# Fitting a minibinder to a Bacillota exonuclease domain

The target is an exonuclease domain-containing protein from Bacillota: MNLIVFDTETTGLTYGDEILQLSIIDGNGKLLLDQLFKPTHKKSWFEAQEIHKISPEMVKNCPNISDYKKQIQKIVNQSELLVGYNINFDITFLENIGINFEGKKTIDIMKAFAPVYGEWSEYFGDYKWQKLTTCAAYFGYNYCPHLALEDVKATLYAYNKLKQLNKLDGYYETVNYTEDFWN

The starting design is a 67-residue minibinder: MKKKKYLLIFSYNKKGEKFALYRDLNSGQYVLAEKGKKEPKYLTSEELYEVLREVFETYGFPSAIKQ

Predicted starting complex, target first:
Amino acid sequence: MNLIVFDTETTGLTYGDEILQLSIIDGNGKLLLDQLFKPTHKKSWFEAQEIHKISPEMVKNCPNISDYKKQIQKIVNQSELLVGYNINFDITFLENIGINFEGKKTIDIMKAFAPVYGEWSEYFGDYKWQKLTTCAAYFGYNYCPHLALEDVKATLYAYNKLKQLNKLDGYYETVNYTEDFWN
Amino acid sequence: MKKKKYLLIFSYNKKGEKFALYRDLNSGQYVLAEKGKKEPKYLTSEELYEVLREVFETYGFPSAIKQ
């Protein structure tokens, strides 16, 4: 199957936040894109910077992500499956720059892994979502965290392990721009 | 046709009730829907941040940013 794994780092999770880095690999681990971007509007992002360590100085001379829109859309269009860790978060940010995902098949490794890890939340009545580092360690994958390319490689590894265990069934989705809630 | 379109970001359970966070693709606003509740709620920036914090802190480690 022709799949891609992608991951974004952003200035934040709210209105007006922008992509700082996009990393994409194929199903064989071949690098398709690993690029830092200078945001159009955001000047600082201290909370996010503490997590992913991308500073304004690191991106000050980087291109704007709009220059990559056609390239990103082509990569998405040529894929048969989009793989990610909390993937709809990344999809939302890419749609902000005009990437169309309608009809694309996706799988979210975070959701598929949660019941395999098995940590129950009495508060939610559901299995807890786990960090990617926890997921990778569960399958014996050691990597250097906080490197975006390493995150997509870890996600691909976890995808392959969950597939071998037959734990992906029921987690494949199609991106549908719904007109109604809960459908 | 130019109808309202939403992208589901995630859904979650809380005390036996189901919630879903959507993005309104026309306005760029975020909408929180509760299953069985008549009206969804369009979120302010602060409300969105608090939903994301609660969900990620309760479902897993507290991180507003992926990883």

The binder has three strands followed by a helix. Its strands meet the target's aromatic tail, from Tyr177 to Trp182, and a target helix running from Asn88 to Asn96. Its own helix reaches target loops bearing Leu13, Tyr15, Phe124 and Trp129.

All structures and outcomes here are computed predictions, and real binding may differ. Each mutant is built on, and compared with, the best design so far, called the working design.

## The binder's C-terminal loop

Lys66Val removes a lysine that forms salt bridges with target Asp7 and Asp90 and a hydrogen bond to the backbone of Tyr85. In this model, the binder appears no better or worse at binding. The valine lies against target Leu13 and Ile51, so hydrophobic contact may offset the lost charge pairs. Lys66 stays.

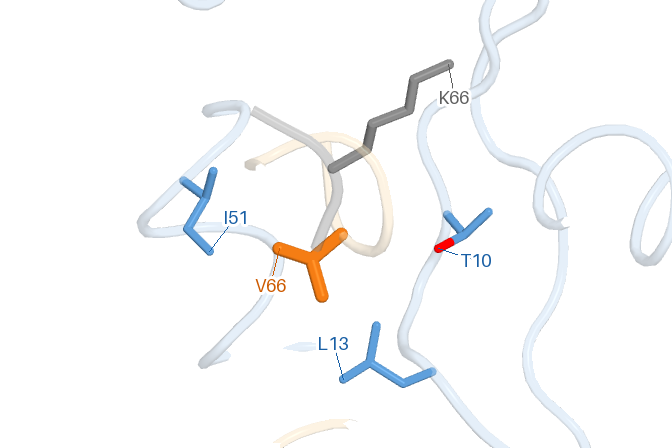
Lys66Val near target Thr10, Leu13 and Ile51, with the old binder overlaid on the new pose, the old side chain gray, the new one orange and target residues blue. Only one of the repeated predictions is pictured each time, with dashes for its possible hydrogen bonds; only those that persist from model to model count as bonds in the text.

## The strands facing target Phe181 and Trp182

Phe19Lys changes a second-strand residue that only grazes target Trp182. The mutant is predicted to bind as tightly as the working design and is set aside. Lysine makes equally little contact, suggesting that this side chain matters little to the interface.

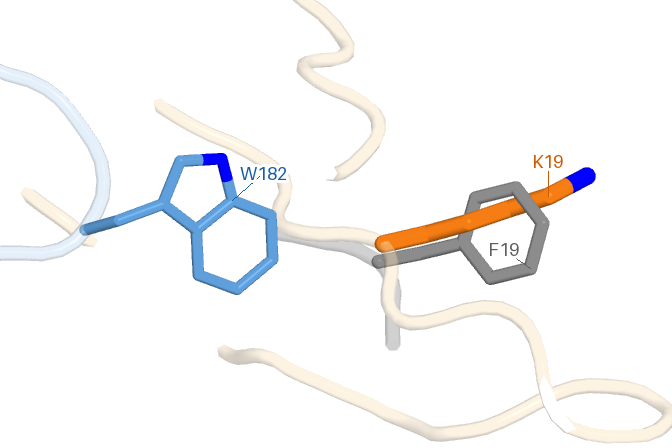
Phe19Lys beside target Trp182.

Next door, Ala20Met lengthens a side chain that rests on target Trp182. Predicted binding afterward: unchanged, tentatively. Methionine finds no lasting partner, while Trp182 trades contacts with binder Lys18 and Tyr22 for others with Tyr6 and Pro40. The exchange may simply break even, and Ala20 remains.

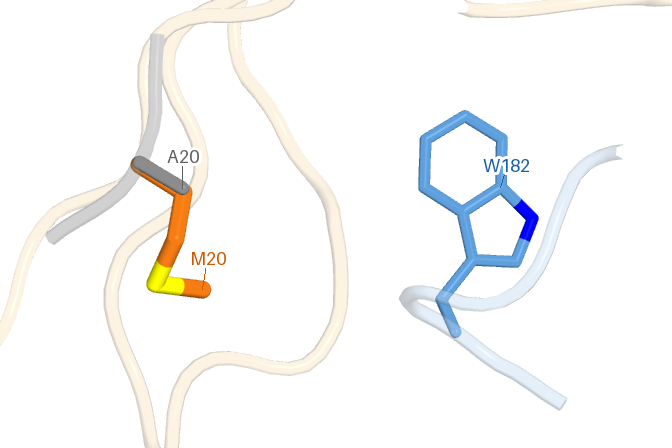
Ala20Met beside target Trp182.

Consider Val31Tyr, at a third-strand position touching target Phe181. It tends to leave modelled binding alone. Tyrosine meets the same ring, apparently gaining nothing from its extra size, so the valine stays.

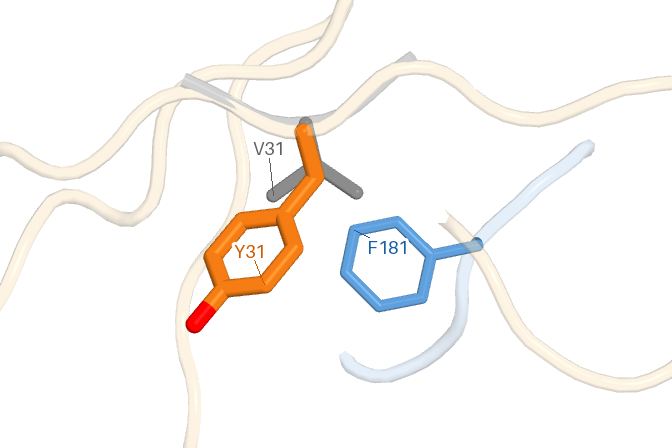
Val31Tyr beside target Phe181.

## The start of the binder's helix

Ser45Ala takes the hydroxyl off a residue lying against target Tyr15. In the model, this seems neither to help nor to hurt. Alanine keeps that contact, which suggests the hydroxyl is dispensable, but the mutation is not carried forward.

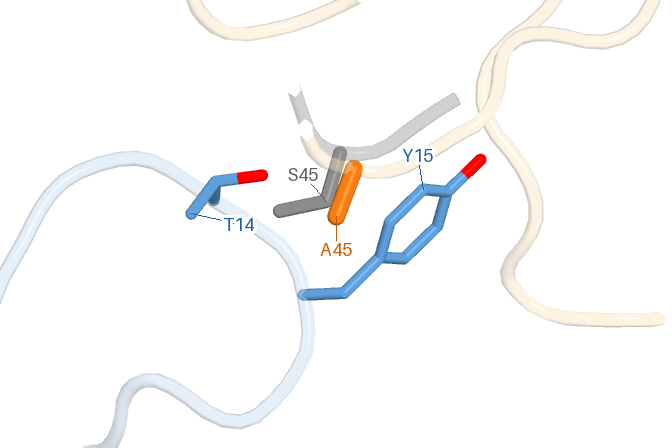
Ser45Ala with target Thr14 and Tyr15.

## Along the target's tail and nearby helix

Ala33Val enlarges a third-strand residue that touches target Phe181. The result is predicted to be a tighter binder than the working design, and takes its place. Valine reaches both Phe181 and Trp182, and its added methyl groups probably fill space beside the two rings. Contacts shift farther away too, with binder Phe56 now meeting target Met110.

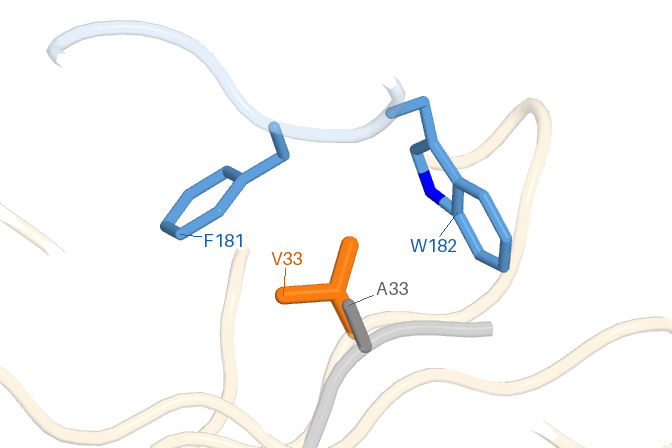
Ala33Val with target Phe181 and Trp182.

Leu25Arg puts a charge on a binder loop where leucine leans on target Tyr177. Computed binding after the change: improved, tentatively. Arginine keeps the tyrosine contact and adds a salt bridge to target Glu102. Its long stem can plausibly do leucine's job while its tip reaches the acid. Arg25 joins Val33 in the working design.

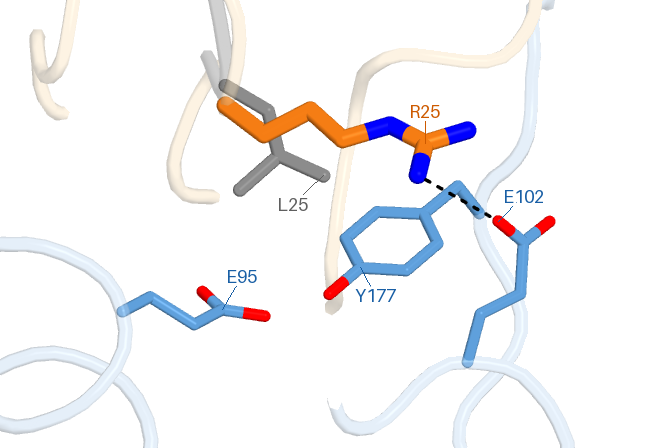
Leu25Arg with target Glu95, Glu102 and Tyr177.

Now take Tyr22Thr, in the second strand, where tyrosine contacts target Phe181 and hydrogen-bonds to the backbone of Trp182. It worsens predicted binding greatly and is dropped. Threonine still touches Phe181 but seems too short to make the hydrogen bond. Binder Lys5 also loses its backbone bond to target Thr178, hinting that the tyrosine helps hold a longer stretch of the tail in place.

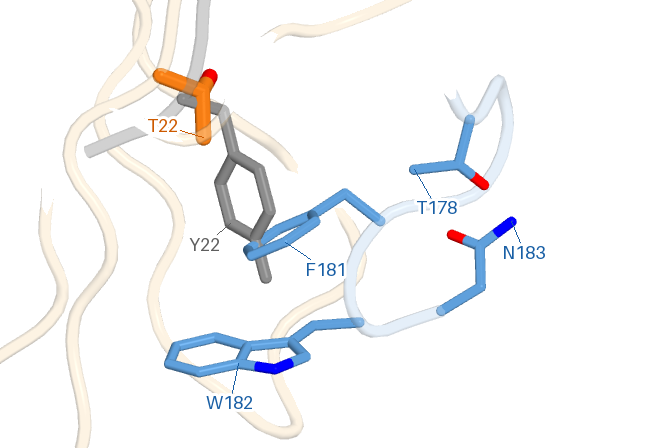
Tyr22Thr with target Thr178, Phe181, Trp182 and Asn183.

Gly28Tyr adds a ring to the third strand, where glycine has only glancing contact with target Tyr15. In this model, binding appears about the same. The tyrosine merely brushes target Tyr15, Glu95 and Asn96, probably burying too little surface to matter. Gly28 is retained.

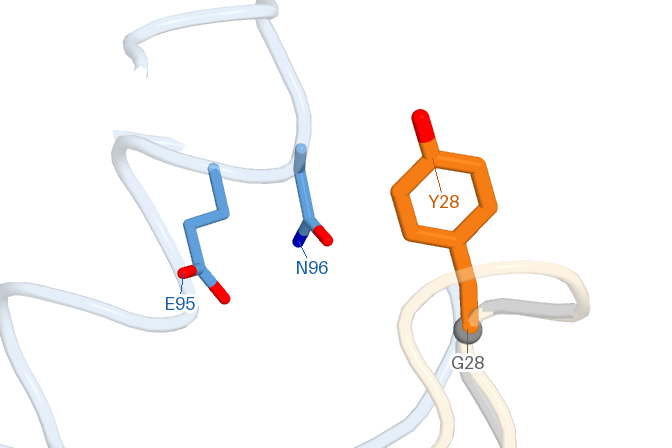
Gly28Tyr near target Glu95 and Asn96.

Lys18Phe replaces a second-strand lysine lying along target Trp182. The mutant's expected affinity matches that of the working design, which keeps its lysine. Phenylalanine contacts the same tryptophan, so lysine's carbon chain may already supply what a ring can offer here.

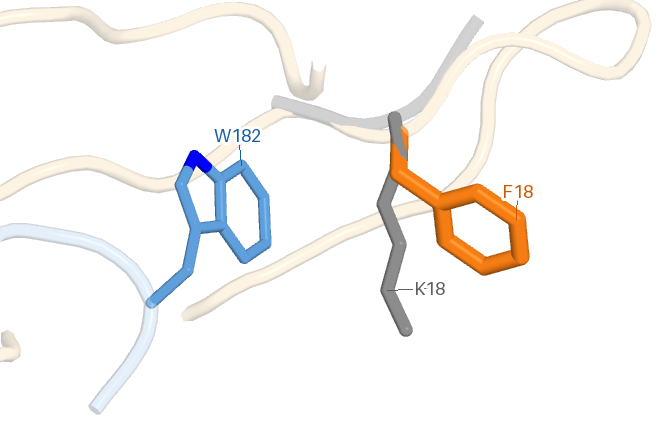
Lys18Phe beside target Trp182.

Glu34Trp alters a third-strand residue that scarcely reaches target Trp182. Predicted binding with this change: reduced, tentatively, so Glu34 stays. The new tryptophan hardly engages the target either. Binder Phe56 loses target Met110 while other helix contacts appear, and these shifts do not clearly explain the decline.

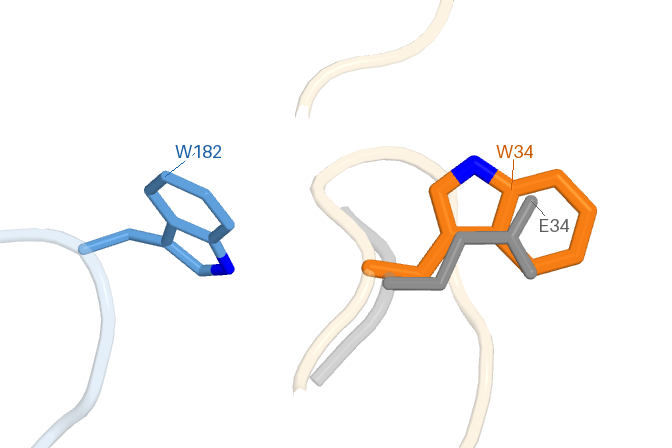
Glu34Trp near target Trp182.

Consider Lys4Tyr, in the binder's opening loop, where lysine sits against target Tyr177 and Thr178. It tends to weaken modelled binding and is discarded. Tyrosine keeps both contacts and adds target Glu179, so lost packing is an unlikely cause. Removing a positive charge near an acidic stretch of the target is one possibility.

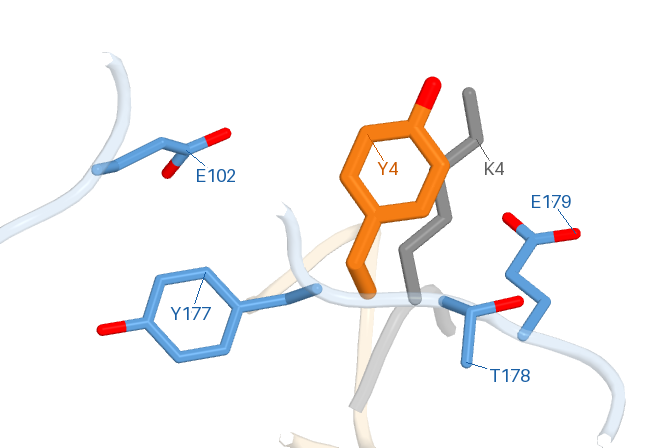
Lys4Tyr with target Glu102, Tyr177, Thr178 and Glu179.

## Around target Trp129

Tyr59Val shrinks a helix residue nestled against target Phe124, Lys128 and Trp129. The model suggests a binder that is neither better nor worse, and Tyr59 stays. Valine gives up those partners and only skims target Glu47 and Ile51. A new salt bridge from binder Glu57 to target Lys128 may help compensate.

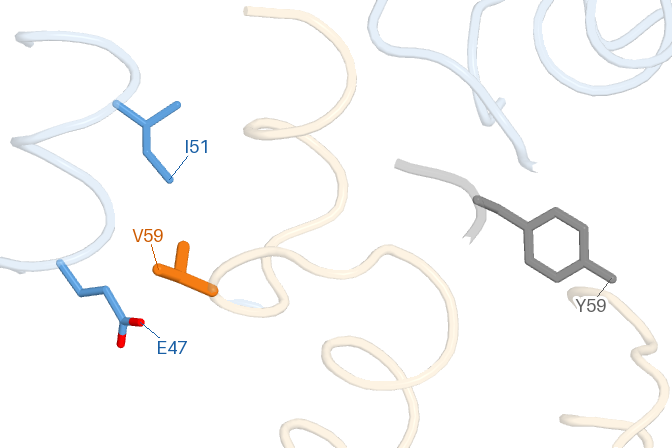
Tyr59Val near target Glu47 and Ile51, with the old binder overlaid on the new pose.

Phe10Met removes a first-strand ring that contacts target Phe89 and Trp129. The resulting binder is computed to be as tight as the working design and is not adopted. Methionine makes only faint contact with Trp129. New contacts elsewhere, such as binder Ile9 with target Thr92, could balance the loss.

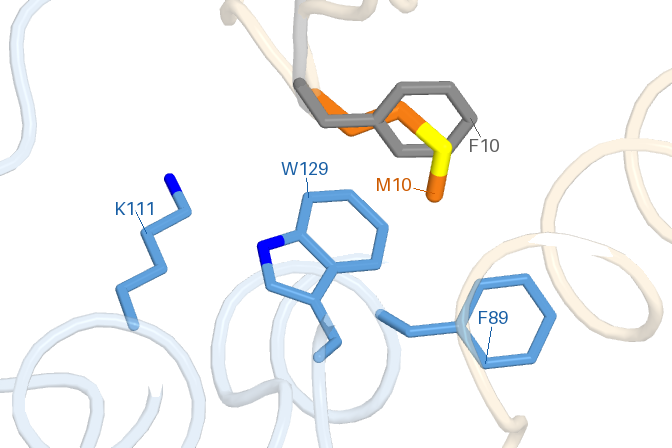
Phe10Met with target Phe89, Lys111 and Trp129.

## The binder's second strand

Lys18Arg revisits the lysine alongside target Trp182. Modelled binding afterward: tentatively unchanged, and Lys18 remains. Arginine preserves the contact, as phenylalanine did, so this position seems to accept various large side chains, charged or not.

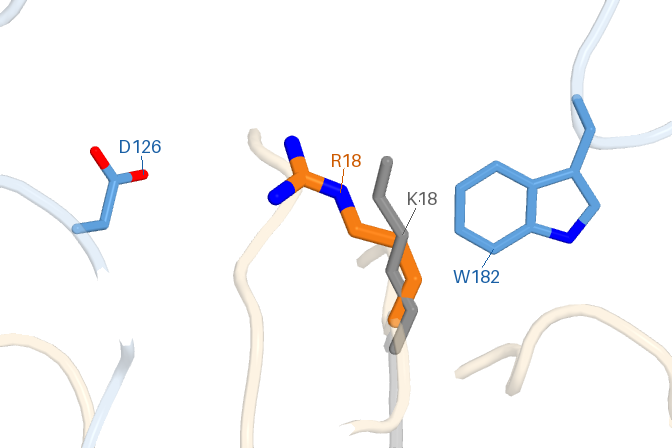
Lys18Arg with target Asp126 and Trp182.

Take Phe19Pro, at the position that only grazes target Trp182. It sharply reduces predicted binding and is rejected. Proline has no stable target contact, and its neighbours Lys18 and Ala20 both lose Trp182. Since lysine was tolerated here, the likely problem is the backbone: proline lacks an amide hydrogen and restricts the chain's shape, which can distort a strand.

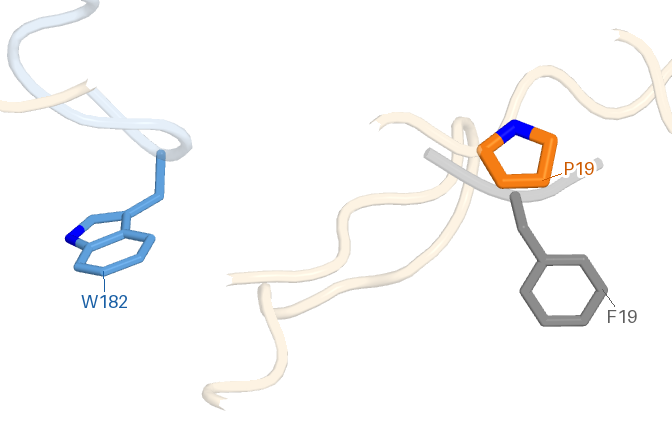
Phe19Pro near target Trp182.

## The target's Tyr15 loop and Asn88 helix

Ser45Asp puts an acid on the binder's helix, where serine now hydrogen-bonds to target Thr14. In this model, binding appears unaffected. Aspartate touches Thr14 without that bond, and binder Tyr30 and Leu43 lose their bonds to target Tyr15. Tyr30 meets target Phe89 instead, perhaps making up the difference. Ser45 stays.

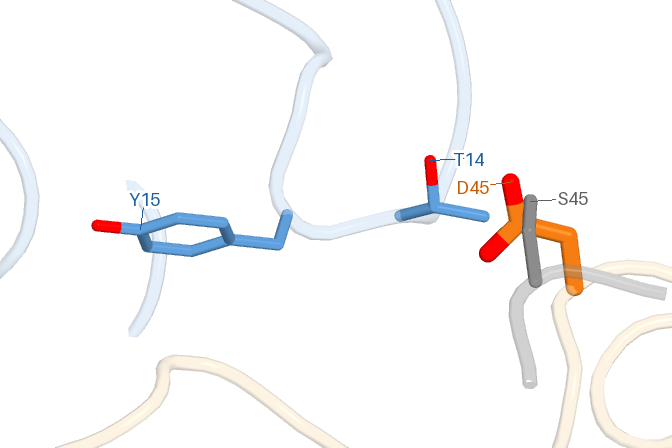
Ser45Asp with target Thr14 and Tyr15.

Leu7Arg replaces a first-strand leucine that rests on target Tyr177. This mutant is predicted to bind more tightly than the working design and is kept. Arginine retains Tyr177, hydrogen-bonds to target Asn88 and Thr92, and forms a salt bridge with Glu95. These links to the polar helix probably outweigh the hydrogen bonds lost by binder Leu8 and Tyr30.

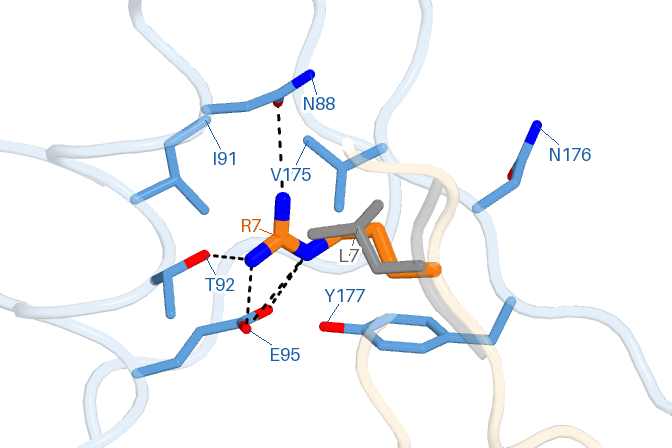
Leu7Arg among target residues including Asn88, Thr92, Glu95 and Tyr177.

## The whole interface

The best design combines Ala33Val, Leu25Arg and Leu7Arg, and is predicted to bind far better than the start, with a confidently modelled interface.

Its sequence is: MKKKKYRLIFSYNKKGEKFALYRDRNSGQYVLVEKGKKEPKYLTSEELYEVLREVFETYGFPSAIKQ

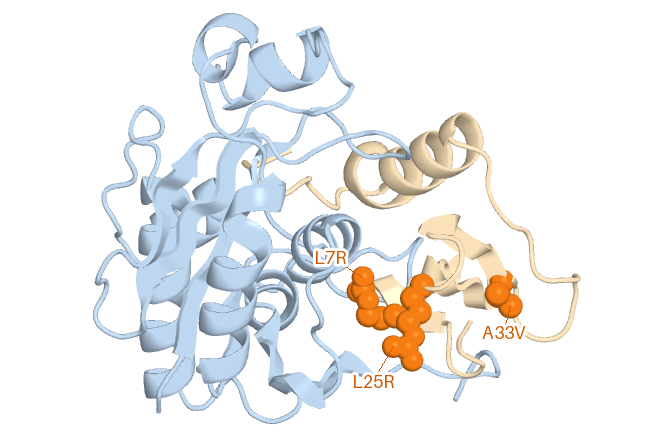
The final complex, with the target pale blue, the binder pale orange and the side chains from Leu7Arg, Leu25Arg and Ala33Val as orange spheres.

The predictions favor a binder that holds the target's aromatic tail while reaching the polar residues beside it. At binder positions 7 and 25, arginine does both, lying against target Tyr177 and pairing with Glu95 or Glu102. At position 33, a compact hydrophobic valine spans target Phe181 and Trp182. At position 22, tyrosine has the reach to bond to the tail's backbone.

Binder positions 10, 18, 20, 28, 31, 45, 59 and 66 tolerate the individual substitutions tried, with no predicted gain. Extra aromatic bulk brings no modelled benefit wherever it is added, and it costs predicted affinity in place of Lys4 or Glu34. Above all, the predictions argue against shortening binder Tyr22 to threonine or interrupting the second strand with proline.